Target: nitrogen regulatory protein PII from Bacillota.

Target sequence: MKKVECIIRPTKLEELIVAVEELGINGMNITQIAGYGKQRGKKDVYRGVEYEVKLKEKLKVEMVIAKDKVDDLIDVIIETTRTDEVGDGKIFVYSIEETVRIRTGERGQKAI

Starting minibinder sequence: GYVELTRTFNGNRGDSAQYYEFAAQRQELVDILKDVDLPEEERQWNQQSVKITEVLLRIFKRNMERAARNQ

Predicted complex (target, then binder):
């Protein structure tokens, strides 16, 4: 099993979910997160400038999937979320040593 | 402050319980946004949370309608 985590622009969420469902993946966790924007590169020259620095909001989307679906999922994430601009985000893939469904005690693929 | 809000979406369920859970979450956020003294950063965060929740409601409603047609 692999955990695929992506950091994406919030405006891409709906397109991502629809495409992931067509790949047969229907379970995910969606977390709203804040990213520091590039206006932070402006020094503390003026307090007014510092107050104008805005956090760039991103979403973290996490999916646990079979290893053999990972490449297709990565392609779908890129296709649905890429704008070719700075801030498009990243995809992280983690190996899952074990998955356990708390309700039933099922392990591995059966726990998904 | 910033509230981290994680939402679990399970598109395989065809029952209405998940829809009403998201609808209740949306209403709670709308009530928070009625506070005229809410700091601007917190207002923007909660407004984005409403938008995310509305996306999930729209998708879940679509999935419920698909399940009904396939019966």
């Amino acid at each position: 099993m692999k955990k695929v985590e992506c950091i994406i622009r919030p405006t891409k969420l709906e397109e991502l979910i629809v495409a992931v469902e067509e790949l047969g993946i229907n379970g995910m966790n969606i977390t709203q997160i804040a990213g520091y924007g590039k206006q932070r590169g402006k020094k503390d020259v003026y307090r007014g400038v510092e107050y104008e620095v805005k956090l760039k909001e991103k979403l973290k989307v996490e999916m646990v999937i079979a290893k053999d679906k990972v490449d297709d999922l990565i392609d779908v994430i890129i296709e649905t979320t890429r704008t070719d601009e700075v801030g498009d985000g990243k995809i992280f893939v983690y190996s899952i040593e074990e998955t356990v469904r708390i309700r039933t005690g099922e392990r591995g693929q059966k726990a998904i | 402050g910033y509230v981290e809000l994680t939402r679990t979406f399970n598109g395989n369920r065809g029952d209405s319980a998940q829809y009403y859970e998201f609808a209740a979450q949306r209403q709670e956020l709308v009530d928070i946004l009625k506070d005229v003294d809410l700091p601007e950063e917190e207002r923007q965060w909660n407004q984005q949370s409403v938008k995310i929740t509305e996306v999930l409601l729209r998708i879940f409603k679509r999935n419920m309608e698909r399940a009904a047609r396939n019966q």

All structures and binding outcomes here were predicted by computation, and none was measured.

## Candidate 1: R58D

The R58D variant was predicted to bind less strongly than its parent, the starting design. Binder Arg58, on helix 2, had formed a salt bridge with target Glu14. The variant could not be placed reliably, but aspartate would presumably turn that attraction into repulsion.

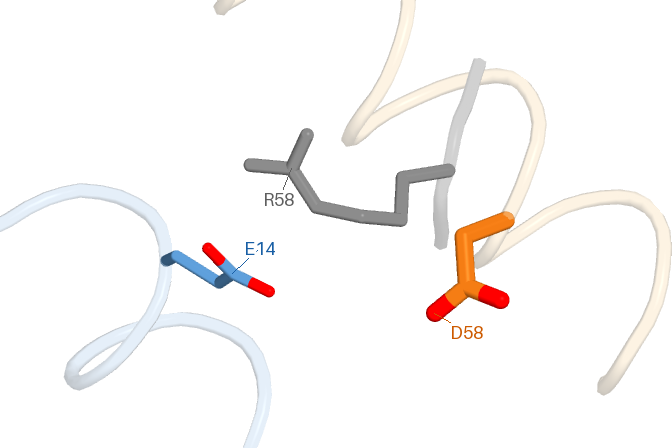
R58D beside target Glu14, with the old side chain gray, the new one orange and the target blue. Throughout, dashed lines are the polar contacts of just the one model drawn; some don't hold up in repeat predictions, and the text doesn't count them.

## Candidate 2: L56Y

Against the target, L56Y performed worse than the parent in the predictions. Binder Leu56, on helix 2, had only grazed target Ile17 and Ile30. No dependable complex emerged, so crowding by the larger tyrosine remained only a possible explanation.

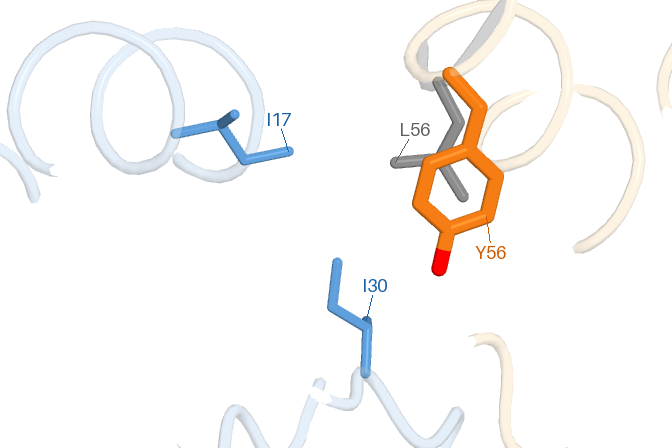
L56Y with target Ile17 and Ile30.

## Candidate 3: N12S/R62K

N12S/R62K was dropped, with weaker predicted binding. Binder Asn12, on strand 1, had brushed target Asn26, while Arg62 on helix 2 had formed a salt bridge with target Glu21. The variant's position was uncertain. Lysine preserves charge but offers fewer hydrogen bonds than arginine, though either replacement could have been responsible.

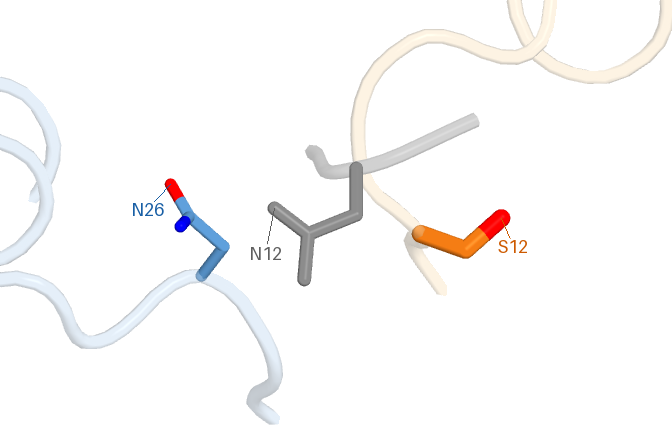
N12S near target Asn26, with the variant overlaid on the parent's pose.

## Candidate 4: W45F/N46T

W45F/N46T was computed to be binding-neutral, and the parent stayed. On binder helix 2, Phe45 kept tryptophan's backbone hydrogen bond to target Gln32 and its packing against Gln32, Ile33 and Ala34, suggesting that the smaller ring sufficed. Binder position 46 made no lasting contact in either form. Binder Val3 and Phe9 gained contacts with target Tyr36 and Met28, respectively, without evident benefit.

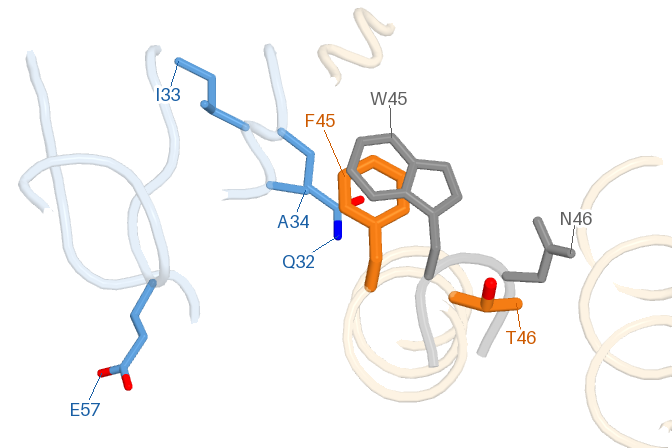
W45F/N46T with target Gln32, Ile33, Ala34 and Glu57.

## Candidate 5: F9Q/R62W

In the model, F9Q/R62W seemed to bind less strongly than the parent. Binder Phe9, on strand 1, had lightly touched target Met28, and tryptophan could not reproduce the salt bridge from binder Arg62 to target Glu21. Losing either the hydrophobic ring or the charge may have mattered, but there was no trustworthy pose to examine.

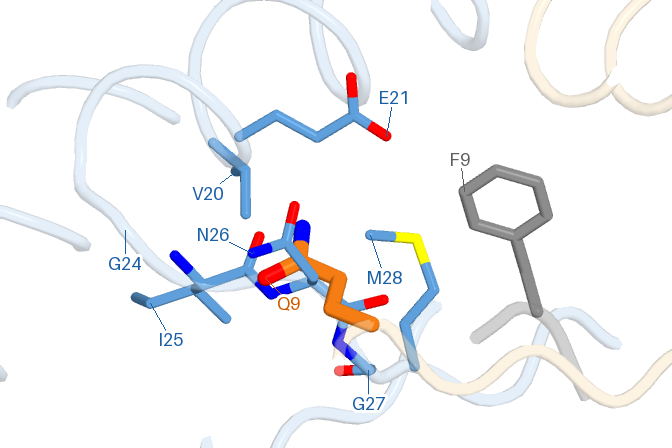
F9Q overlaid on the parent's pose, with target residues including Glu21, Asn26 and Met28.

## Candidate 6: E41A/W45F

E41A/W45F performed far better in the predictions and became the parent. On binder helix 2, Glu41 had made no stable contact, whereas Ala41 rested against target Tyr36. Binder Phe45 still met target Gln32 and Ala34. The binder's N-terminus also gained backbone hydrogen bonds, from Gly1 to target Lys38 and from Val3 to target Tyr36.

A methyl group plausibly suited the tyrosine ring better than a carboxylate did. W45F had been neutral alongside N46T, which hinted at a role for Ala41, but E41A was never tried alone.

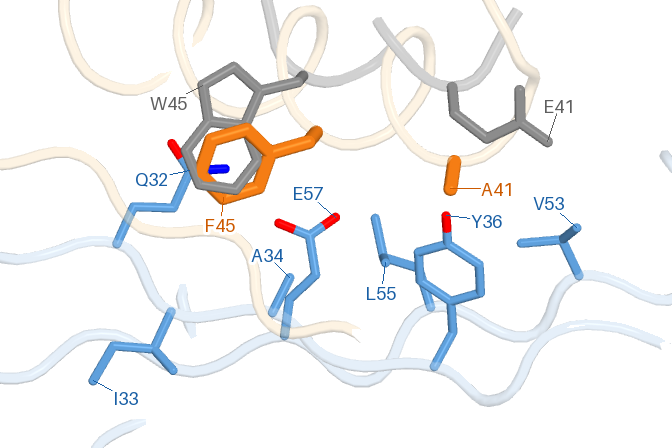
E41A/W45F with target residues including Gln32, Ala34 and Tyr36.

## Candidate 7: Y2F/N12D

Y2F/N12D was discarded, its predicted binding far weaker. On binder strand 1, Tyr2 had lain against target Gly35 and Tyr36, but Phe2 reached only Gly35. Binder Asn12 had touched target Gly27 and hydrogen-bonded to the Met28 backbone, whereas Asp12 held neither contact, perhaps because its side chain cannot donate a hydrogen bond. The binder also shifted and lost its N-terminal backbone bonds.

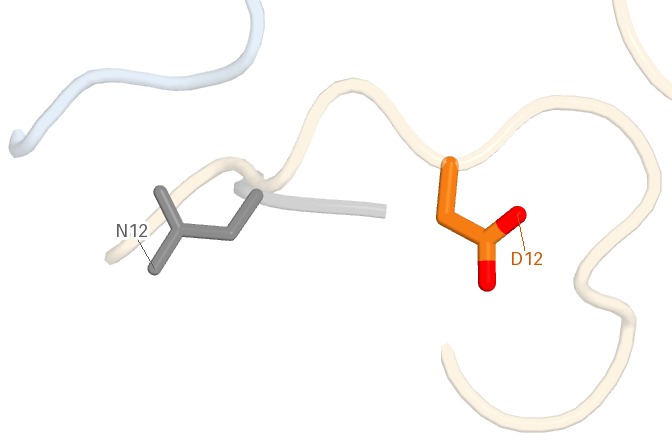
N12D, with the parent overlaid on the new pose and no target residue close enough to draw.

## Candidate 8: E4R/F9V

E4R/F9V was a large predicted loss for binding. On binder strand 1, Glu4 had contacted target Ile33, while Arg4 met Thr31. Binder Phe9 had paired its backbone with target Ile30, while Val9 paired with Met28. The strand had apparently slipped by two residues, and new bonds along its middle seemingly failed to offset the lost N-terminal contacts.

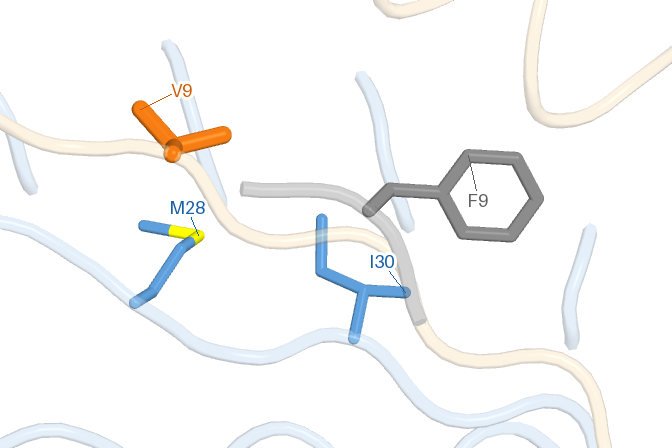
F9V with target Met28 and Ile30, the parent overlaid on the new pose.

## Candidate 9: F45H

As modelled, F45H appeared to bind far less strongly than the parent. Binder His45 kept the backbone hydrogen bond and packing with target Gln32 but lost Ala34. The binder moved, giving up N-terminal contacts with target Gly35, Tyr36 and Lys38. Since tryptophan and phenylalanine had both been accommodated, histidine was probably too small or too polar.

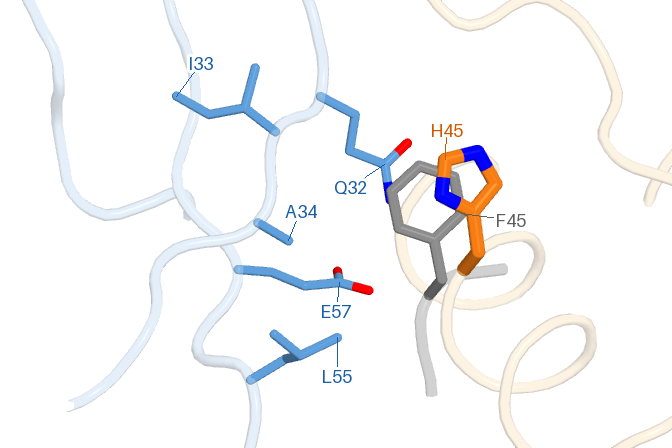
F45H with target Gln32, Ile33, Ala34, Leu55 and Glu57.

## Candidate 10: E40D/V55L

E40D/V55L performed on par with the parent in the predictions and was not carried forward. On binder helix 2, Glu40 had sat near the like-charged target Glu50, while Asp40 just skimmed target Val53. Binder Leu55 covered target Leu13 and Glu14 as valine had, suggesting room for either aliphatic side chain.

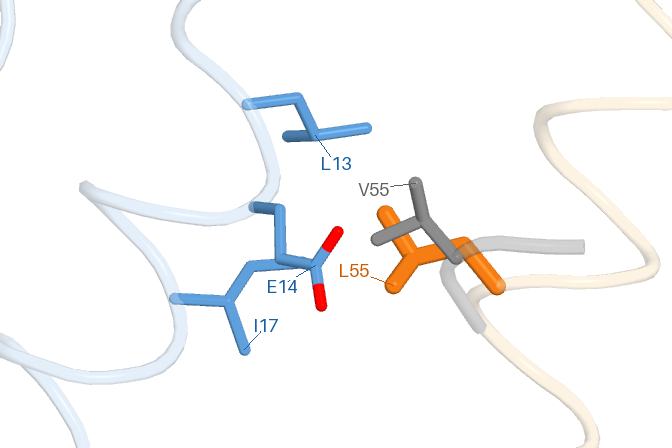
V55L with target Leu13, Glu14 and Ile17.

## Candidate 11: E40R/L56Q

E40R/L56Q was set aside, with far poorer computed binding. Arginine at binder position 40 might have complemented target Glu50, but no reliable pose was available to show it. Binder Leu56 had packed against target Ile30 in this parent, so polar glutamine may have spoiled a hydrophobic contact. The two effects could not be separated.

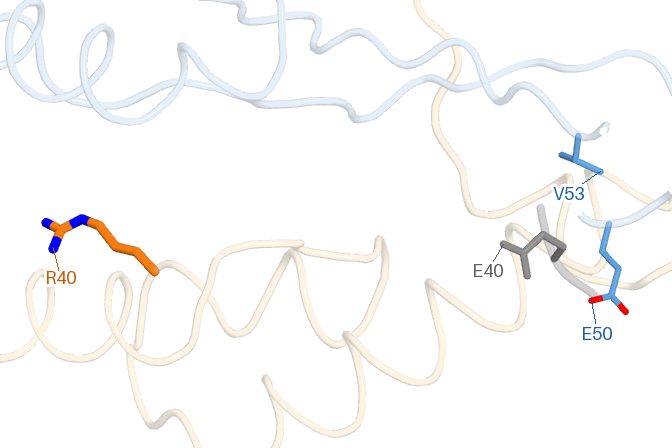
E40R near target Glu50 and Val53, with the variant overlaid on the parent's pose.

## Candidate 12: N12R/F45I

N12R/F45I was a heavy loss for modelled binding. Binder Arg12 lost asparagine's contacts with target Gly27 and Met28. Binder Ile45 kept the backbone bond to target Gln32 and touched Ala34 and Leu55, but no longer packed against Gln32. The N-terminal backbone bonds disappeared too. A branched side chain may have substituted poorly for a flat ring, although Arg12 could equally have contributed.

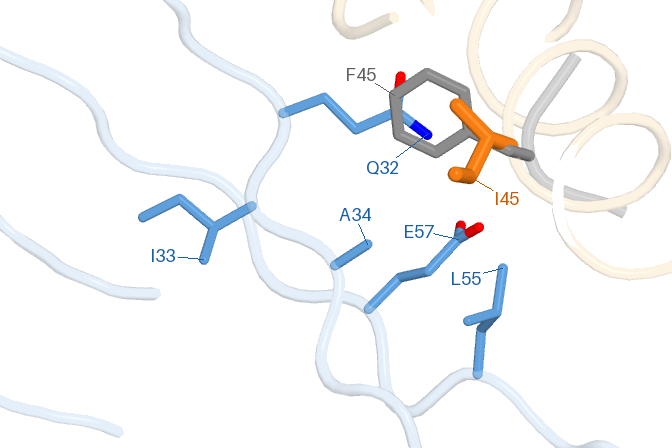
F45I with target Gln32, Ile33, Ala34, Leu55 and Glu57.

## Candidate 13: I52R/R58K

The predictions suggested that I52R/R58K bound far more weakly than the parent. On binder helix 2, Ile52 had nestled among target Leu13, Gln32 and Leu59, and Arg58 had paired with target Glu14. The variant's placement was unresolved. Burying a charge between leucines was probably costly, and lysine may also have weakened the salt bridge.

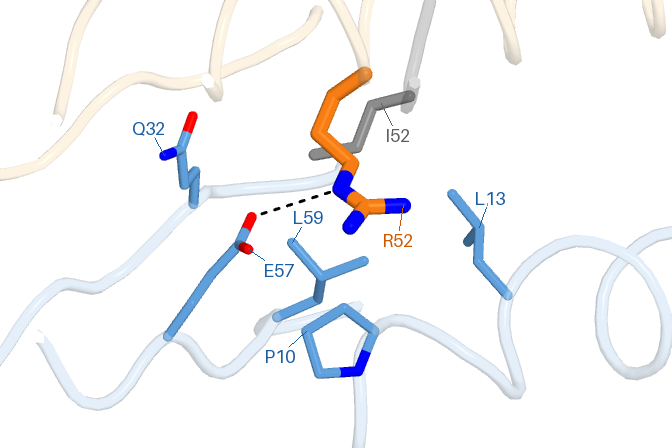
I52R with target Pro10, Leu13, Gln32, Glu57 and Leu59.

## Candidate 14: R13L/Q48G

Against the target, R13L/Q48G was computed to perform better and became the parent. Binder Arg13, in the loop after strand 1, had lacked a steady partner. Leucine there packed against target Glu21 and Asn26 and paired its backbone with Asn26, plausibly securing the strand's end.

On binder helix 2, Gly48 gave up most of glutamine's contact with target Gln32 and Glu57. Binder Gln44 gained a hydrogen bond to the target Leu55 backbone, while binder Asn12 lost its bond to target Met28. Neither replacement could be credited separately.

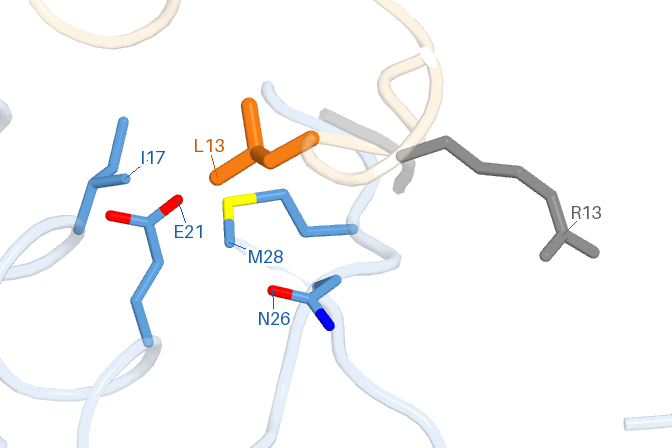
R13L with target Ile17, Glu21, Asn26 and Met28, the parent overlaid on the new pose.

## Candidate 15: E4D/Q44R

E4D/Q44R was dropped, being predicted to bind less well. Binder Glu4 had leaned on target Ile33, whereas the shorter Asp4 scarcely met Ala34 and Gly35. On binder helix 2, Arg44 still touched target Leu55 but lacked glutamine's hydrogen bonds to the Val53 and Leu55 backbone. These losses, with several at the binder's N-terminus, probably explained the decline.

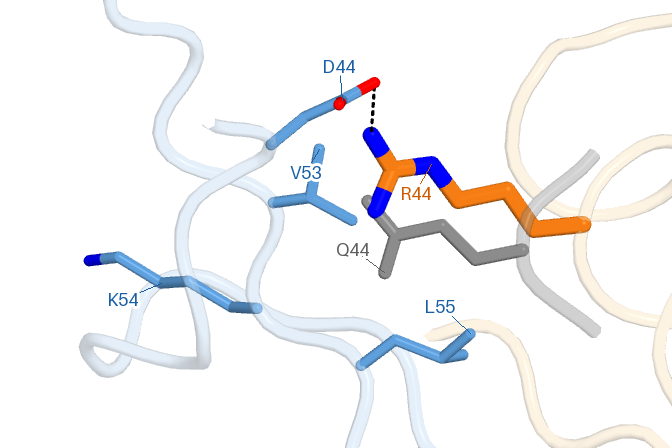
Q44R with target Asp44, Val53, Lys54 and Leu55.

## Candidate 16: G11V

G11V was a predicted gain for binding and was kept. On binder strand 1, Val11 preserved glycine's backbone pairing with target Met28 and added packing against Met28 and Ile30. Binder Ile59 also gained contact with target Val18. Valine favors strands and likely covered a hydrophobic patch that glycine had left open.

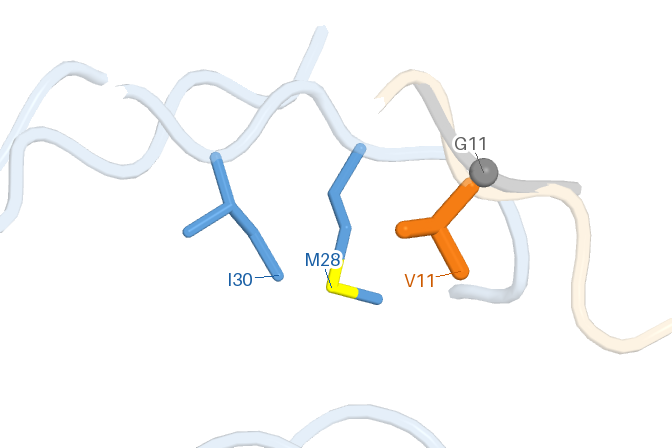
G11V with target Met28 and Ile30.

## The resulting design

The best design carried G11V/R13L/E41A/W45F/Q48G. It was predicted to bind far better than the start, with a confidently modelled interface.

Final sequence: GYVELTRTFNVNLGDSAQYYEFAAQRQELVDILKDVDLPEAERQFNQGSVKITEVLLRIFKRNMERAARNQ

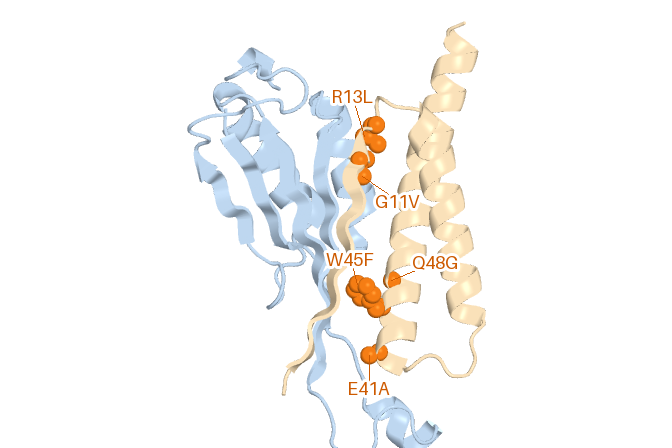
The final complex, with the target pale blue, the binder pale orange and side chains that differ from the start as orange spheres.

## What the predictions favored

The predictions favored a binder strand paired along the target's own, with backbone bonds from binder positions 1, 3, 5, 7, 9, 11 and 13 spanning target Lys38 to Asn26. Valine suited binder position 11, over target Met28 and Ile30, and leucine at binder position 13 belonged to a favorable pair of replacements.

On binder helix 2, they favored small Ala41 against target Tyr36, a hydrophobic aromatic ring at 45 against target Gln32 and Ala34, and aliphatic residues at 52, 55 and 59 over target Leu13, Ile17, Val18 and Leu59. Polar contacts completed the interface: binder Gln44 with the target backbone, and Ser49, Arg58 and Asn63 with target Gln32, Glu14 and Glu21, respectively.

The clearest things to avoid in the binder were aspartate at 58, tyrosine at 56 and histidine at 45, each unfavorable alone. Evidence against a charge at 52, or against replacing Phe9, Asn12, Gln44 or Arg62, came only from paired replacements. Every weaker variant that could be placed had lost contacts at the binder's N-terminus, so the predictions favored keeping that end paired with target Tyr36 and Lys38.